# Side-chain changes in a minibinder against a bacterial HIT domain protein

The target was a bacterial HIT domain-containing protein.

Target sequence: MPDTECIFCRGRDVDAELNRVEVWQDAHWRLTVALSSEVLGFAYLEPKRHISHIHSLDGDEAATFGPAMARATAALKLATGADVIYVYIFGDGVPHLHVHLAPHRGGDALNDQMIRGEIVEEKLSNGMTKFYSSEFPPLPRTELEDIATAVRLQLNS

Starting binder sequence: QPPYPFDEAFLARVLELLEDFFEEYPDAEITRIRYPNENTITVIARLPRGNIARLVFRDNGGGNYTAKLFMLDPYGRYTKN

Here is the predicted structure of the unmutated complex.
Amino acid sequence: MPDTECIFCRGRDVDAELNRVEVWQDAHWRLTVALSSEVLGFAYLEPKRHISHIHSLDGDEAATFGPAMARATAALKLATGADVIYVYIFGDGVPHLHVHLAPHRGGDALNDQMIRGEIVEEKLSNGMTKFYSSEFPPLPRTELEDIATAVRLQLNS
Amino acid sequence: QPPYPFDEAFLARVLELLEDFFEEYPDAEITRIRYPNENTITVIARLPRGNIARLVFRDNGGGNYTAKLFMLDPYGRYTKN
Repeated sequence: MPDTECIFCRGRDVDAELNRVEVWQDAHWRLTVALSSEVLGFAYLEPKRHISHIHSLDGDEAATFGPAMARATAALKLATGADVIYVYIFGDGVPHLHVHLAPHRGGDALNDQMIRGEIVEEKLSNGMTKFYSSEFPPLPRTELEDIATAVRLQLNS
Repeated sequence: QPPYPFDEAFLARVLELLEDFFEEYPDAEITRIRYPNENTITVIARLPRGNIARLVFRDNGGGNYTAKLFMLDPYGRYTKN
């Protein structure tokens, strides 16, 4: 069932807010490509149904996960020219399963930072310590949009 | 209702820091409060654009408190702000 508190359950309605664009969907899955990222073709595969974590995956989504992953990663590889697609599941702040798909070429400077970024610690005046990422400038938005279009074409051709 | 009898001075400090947090992030909404152990309170707040603030407050004893604010995107990566 959808969860009204979950931003990912809102689907396409929040894509602009999340700086992403949908490039493919089927009965159970959505694939979106990031429009603000240091990684060309960074993408998210997520179920339409509110499934909190990978350990809760069941039903038709469990049955279709492998095919959805295979299709998504193949399209990303072809569109980006990547050597491999890194696949990881991380983050419990929004309990709606989302699979990170990160295209990688040998020598890419950003591979080690795909999961968390470079962490900065800042002591605030009230005694709290703030943890955030140093800036990794995103690639030009037009390049990210062009790759999203290429992925969409791969998945709809 | 917390599952542990947290020290009153600690709770007062947590509320003070939460007030400071909401002054900086007035659009934030608390979505979850967790109590991992008798010395720790974790508050998760939703921010604009699906970002998340995770605040971890710890009572180290002897009036020593720590508070950490983690700035995250909806996918769990650290963000600026």

All structures and binding effects described here were predicted computationally, and none was measured.

## The binder's C-terminal loop and second strand

Gly76Leu, in the binder's C-terminal loop, was predicted to diminish binding relative to the starting design. Glycine had only grazed target Phe90 and Gly91, whereas leucine lay against target Tyr88 and Arg116, with the binder docked differently. The original arrangement may have lacked room for a large side chain.

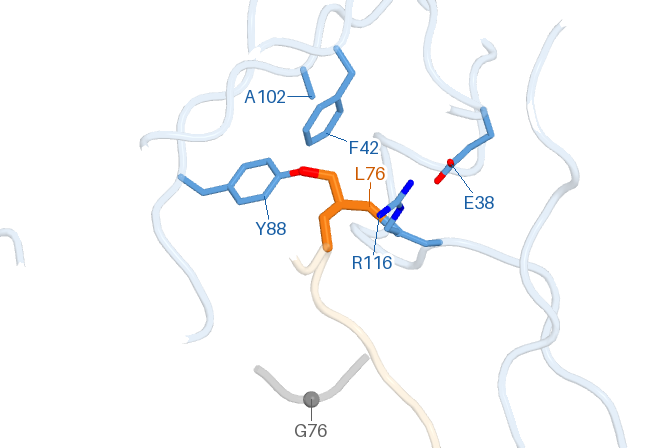
Gly76Leu near target Tyr88 and Arg116, with the old binder overlaid on the new pose, the old side chain gray, the new one orange and target residues blue. Here and below, any dashes link polar atoms that lie close in one sampled model; the text goes by what most predictions agree on, which may be fewer bonds.

The neighboring change Tyr75Gly also underperformed in silico. Tyrosine had nestled among target Phe8, Tyr44, His98 and His100, hydrogen-bonding to Arg20 and, through its backbone, to His100. Glycine kept no lasting contact, suggesting that the ring anchored this loop.

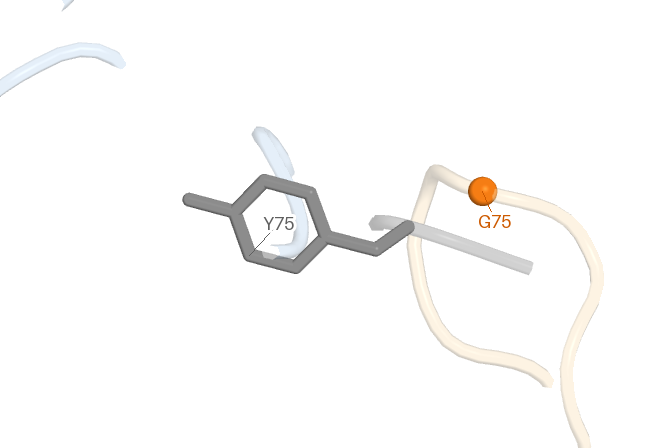
Tyr75Gly, with the old binder overlaid on the new pose.

With Arg46Ile, in the binder's second strand, the modelled interaction got weaker. Arginine had formed a salt bridge with target Glu5, and the uncharged isoleucine found no steady partner, which probably explained the loss.

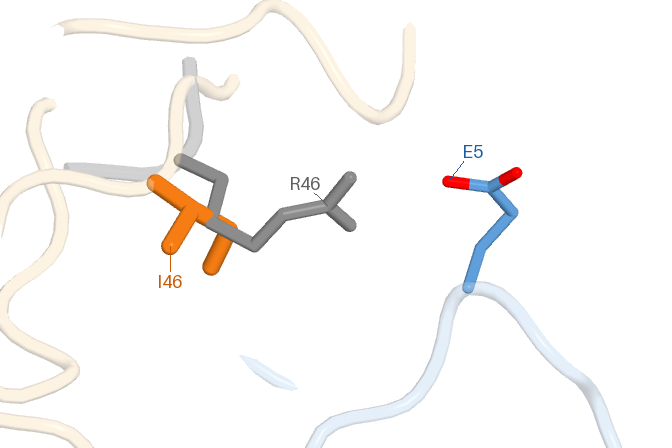
Arg46Ile beside target Glu5.

The loop change Arg77Asn was predicted to boost binding, and this candidate replaced the starting design as the incumbent. Arginine had made a salt bridge with target Glu38, hydrogen-bonded to the Gln113 backbone and rested against Ile115. Asparagine instead hydrogen-bonded to target Tyr44, while binder Tyr75 stopped packing against target His100. A short, neutral amide may have fitted with less strain, although the contacts alone did not explain the gain.

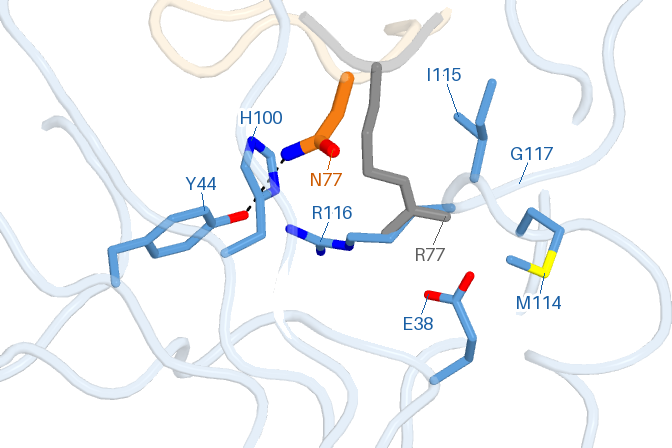
Arg77Asn among target Glu38, Tyr44, His100 and Ile115.

Combining Thr79Val and Lys80Asp further along the loop left predicted binding about the same, and neither was kept. Valine retained the backbone hydrogen bond to target Ser133, which needs no particular side chain. Lysine had leaned on target Glu135, whereas aspartate only brushed Tyr132 and Ser133.

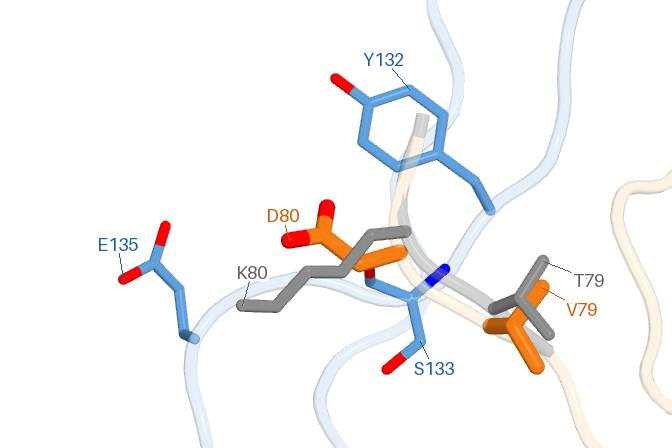
Thr79Val and Lys80Asp near target Tyr132, Ser133 and Glu135.

The Tyr75Asn candidate was predicted to bind more weakly than the incumbent. Asparagine preserved packing against target Tyr44 and backbone hydrogen bonds to His98 and His100. However, it lost tyrosine's packing with target Phe8 and His98 and its hydrogen bonds to Arg20 and Glu46, and binder Pro74 parted from target Phe8. The amide was probably too small to replace the ring.

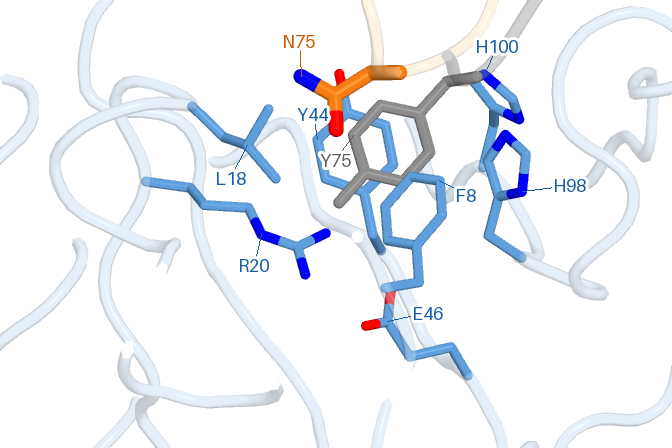
Tyr75Asn among target Phe8, Arg20, Tyr44, Glu46, His98 and His100.

Asn81Met, at the binder's C terminus, came out far behind in the prediction. Asparagine had hydrogen-bonded to target Lys130 and packed against Tyr132, but methionine only skimmed them. The bond between binder Asn77 and target Tyr44 also vanished, so the terminal amide may have helped position the whole loop.

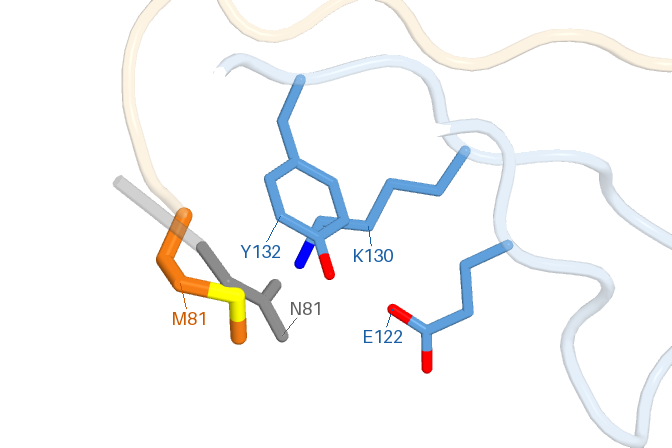
Asn81Met near target Glu122, Lys130 and Tyr132.

Asp73Glu, early in the same loop, was predicted to diminish binding. Aspartate had no persistent target contact, and glutamate made only glancing ones with Ile115, Arg116 and Ser133. The binder shifted, bringing its Leu72 against target Ile119 and Tyr132 and its Pro74 against target Phe90. Meanwhile, binder Arg32 lost its hold on target Pro95 and the Asp92 backbone, and binder Arg34 lost its salt bridge to Asp92. The new packing apparently did not repay these losses.

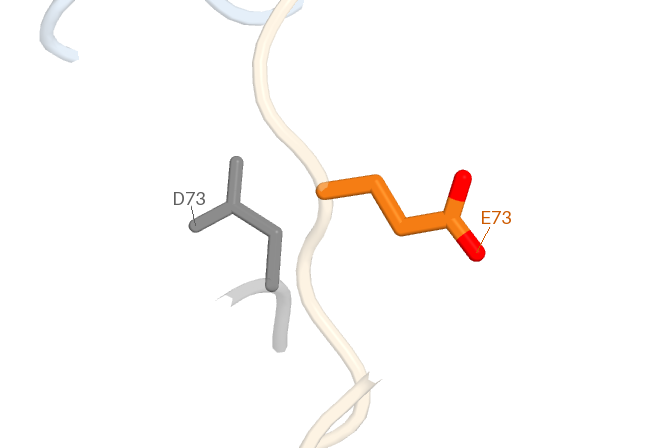
Asp73Glu, with the old binder overlaid on the new pose.

The Pro74Val candidate outperformed the incumbent in silico and took its place. Valine kept this loop position's contacts with target Ile7, Phe8 and Leu18 and also reached Val94. Fuller coverage of that hydrophobic patch plausibly outweighed the accompanying loss of the salt bridge between binder Arg46 and target Glu5.

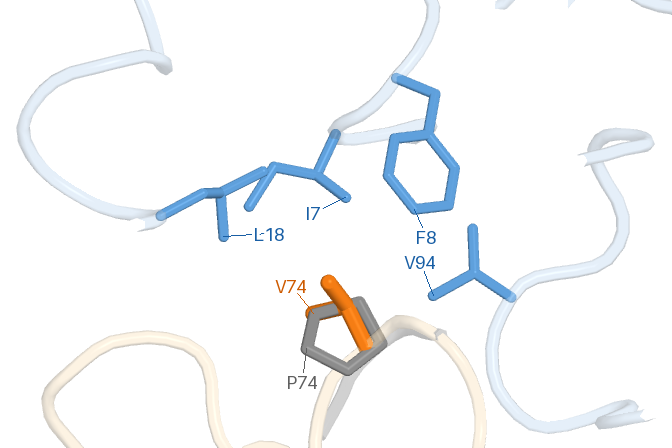
Pro74Val among target Ile7, Phe8, Leu18 and Val94.

## The paired strand and the adjoining loop

Met71Trp, in the binder's fourth strand, came out about level in the prediction and was not adopted. Both residues lay against target Lys130 and Tyr132 and paired with Phe131 through the backbone. The larger indole was accommodated but found no new partner.

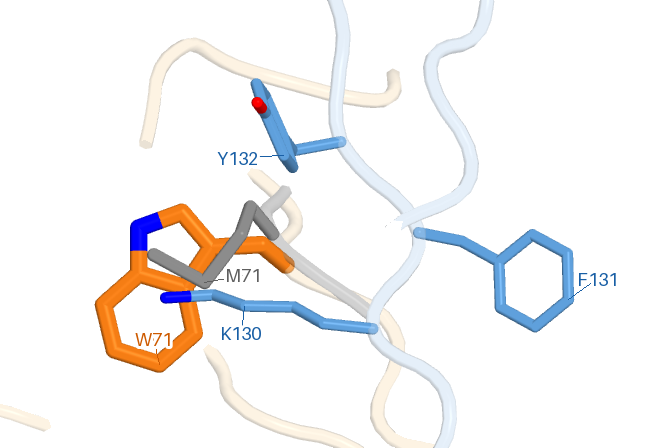
Met71Trp beside target Lys130, Phe131 and Tyr132.

The modelled interaction got weaker when Phe70Ile, in that strand, was combined with Tyr75Leu in the loop. Isoleucine still met target Phe131. Leucine retained the backbone hydrogen bonds and packing with target Phe8 and Tyr44, but traded packing on His98 for Leu18 and lost the Arg20 bond. Binder Val74 also left target Phe8. New contact between binder Tyr78 and target Ile115, and a salt bridge from binder Lys80 to target Glu135, apparently did not compensate. This candidate alone could not separate the two changes.

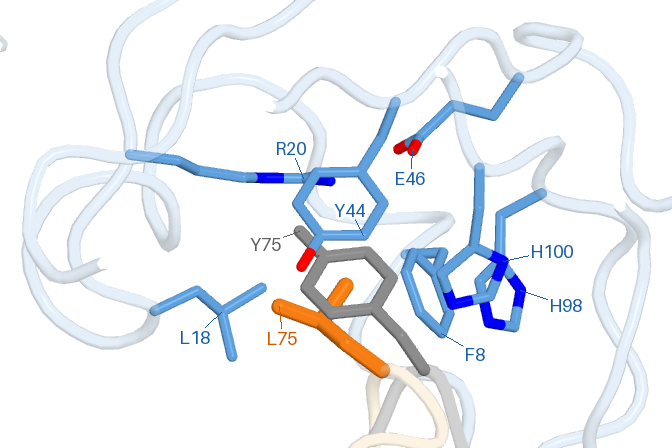
Tyr75Leu among target Phe8, Leu18, Arg20, Tyr44 and His98.

Lys68Gln, also in the fourth strand, made little difference to predicted binding, and the incumbent stayed. Either side chain rested on target Phe131, suggesting that this contact did not need a positive charge.

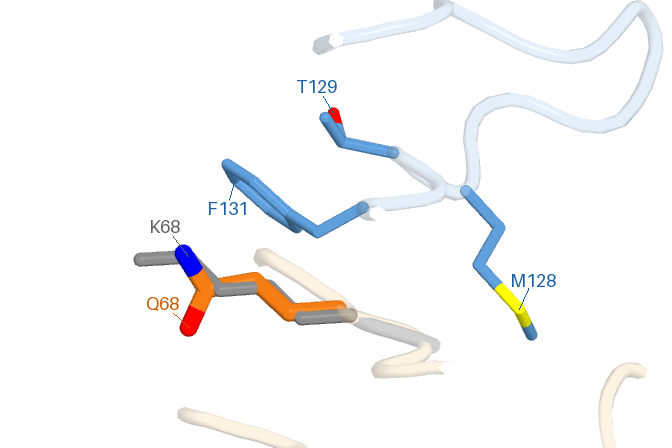
Lys68Gln near target Met128, Thr129 and Phe131.

Tyr75Asn, now made on the incumbent carrying Val74, was predicted to bind far more weakly. Asparagine packed against target Tyr44 and His98, hydrogen-bonded to Tyr44 and kept the backbone bond to His100. It lacked tyrosine's contact with target Phe8, its bond to Arg20 and its backbone bond to His98. As before, the short side chain seemed unable to span the pocket.

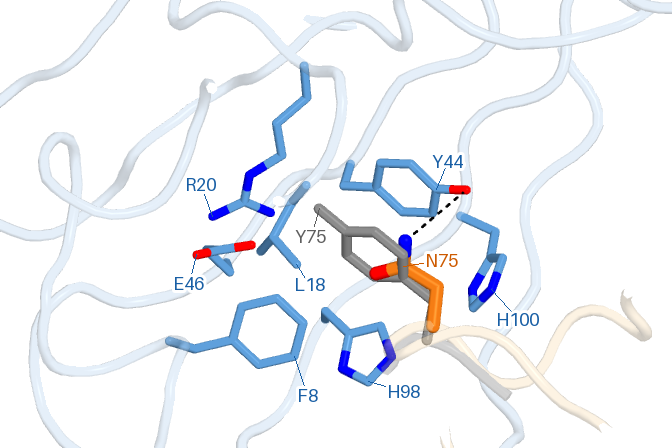
Tyr75Asn with target Phe8, Arg20, Tyr44, His98 and His100.

Tyr75Leu alone underperformed in silico. Leucine again packed against target Phe8, Leu18 and Tyr44 and held the backbone bonds, but gave up the Arg20 hydrogen bond and His98 packing, while binder Val74 lost target Phe8. This change could therefore have accounted for the earlier paired result, and hydrophobic bulk appeared an incomplete substitute for tyrosine.

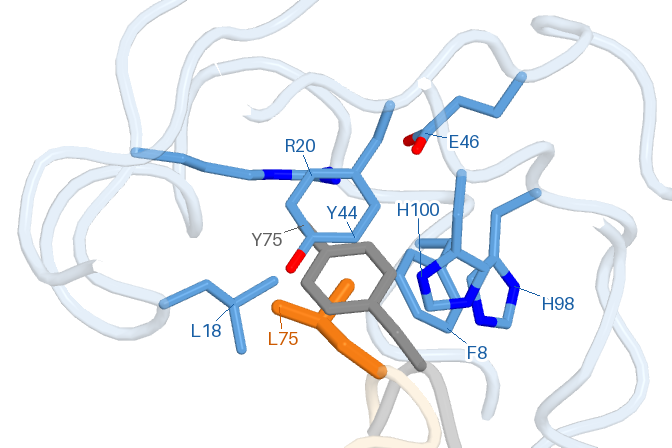
Tyr75Leu with target Phe8, Leu18, Arg20, Tyr44 and His98.

## The helix, the sheet and the loop beside them

With Leu17His, in the binder's first helix, the modelled interaction was essentially unchanged, and leucine was retained. Histidine touched the same target residues, Asn126 and Met128. Binder Phe57 gained contact with target Met128 while binder Arg13 lost its hydrogen bond to the target Asn126 backbone, effects that may have cancelled.

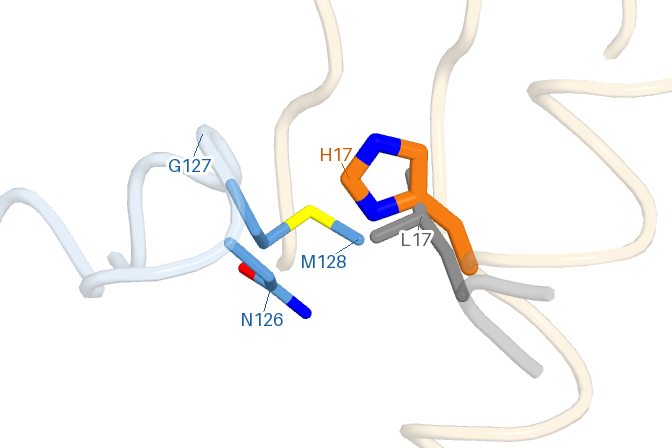
Leu17His beside target Asn126, Gly127 and Met128.

Together, Ile44Phe and Met71Leu came out ahead in the prediction and were carried into a new incumbent. In the second strand, phenylalanine extended isoleucine's contact with target Gly93 to include Asp92. In the fourth, leucine reproduced methionine's packing with target Lys130 and Tyr132 and its backbone bond to Phe131. The ring may have covered the target loop better, but neither change was tested alone, so the credit belonged to the pair.

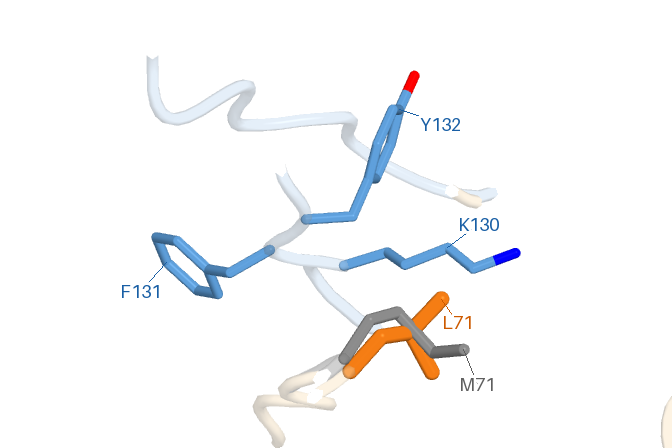
Met71Leu beside target Lys130, Phe131 and Tyr132.

A candidate carrying Leu71Tyr in the strand and Tyr78Phe in the loop was predicted to bind more weakly and was set aside. Binder Tyr71 kept leucine's contacts with target Lys130, Phe131 and Tyr132, and binder Phe78 still sat against target Ile119, Phe131, Tyr132 and Ser133. These contacts did not explain the decline or reveal which change caused it.

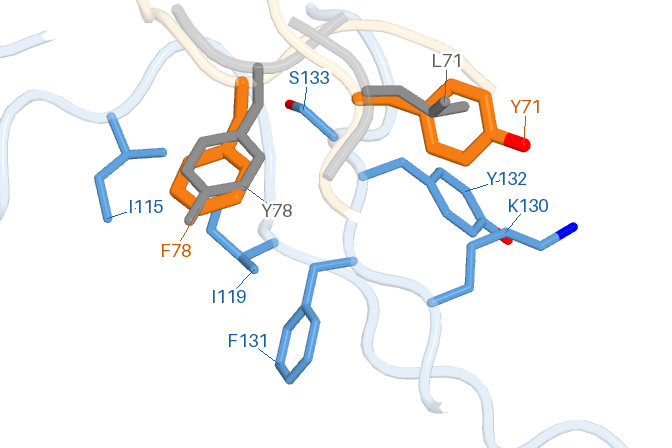
Leu71Tyr and Tyr78Phe near target Ile119, Lys130, Phe131, Tyr132 and Ser133.

## The complete interface

The best design carried Ile44Phe, Met71Leu, Pro74Val and Arg77Asn, and was predicted to bind far more tightly than the starting design.

Final binder sequence: QPPYPFDEAFLARVLELLEDFFEEYPDAEITRIRYPNENTITVFARLPRGNIARLVFRDNGGGNYTAKLFLLDVYGNYTKN

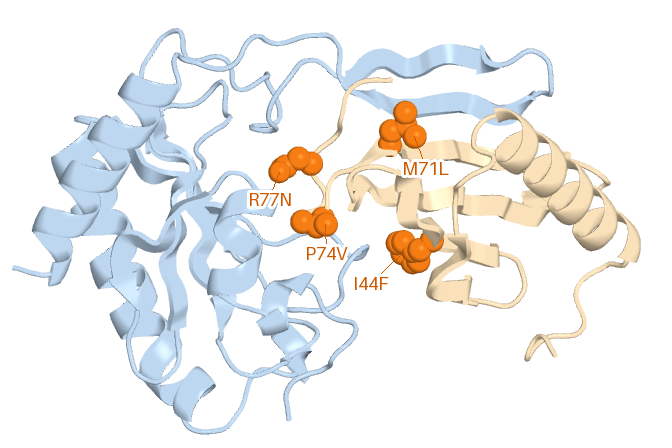
The final complex, with the target pale blue, the binder pale orange and side chains that differ from the start as orange spheres.

The predictions favored a binder whose strand paired with target Thr129 and Phe131 through the backbone of positions 67, 69 and 71, with nonpolar side chains around target Met128. This region tolerated glutamine at binder position 68, tryptophan at 71 and histidine at 17. Leucine at 71 was favored together with phenylalanine at 44, which faced target Asp92 and Gly93.

In the binder's loop, the predictions favored a branched hydrophobic valine at 74 against target Ile7, Phe8, Leu18 and Val94. They preferred tyrosine at 75, combining aromatic packing with a hydrogen bond to target Arg20, and asparagine amides at 77 and 81 for target Tyr44 and Lys130, respectively.

They argued against replacing binder Tyr75 with glycine, asparagine or leucine, placing methionine at 81, enlarging Gly76 to leucine or lengthening Asp73 to glutamate. Tyrosine at 71 combined with phenylalanine at 78 was also disfavored, as was isoleucine in place of binder Arg46, although that arginine's salt bridge was absent from the final model.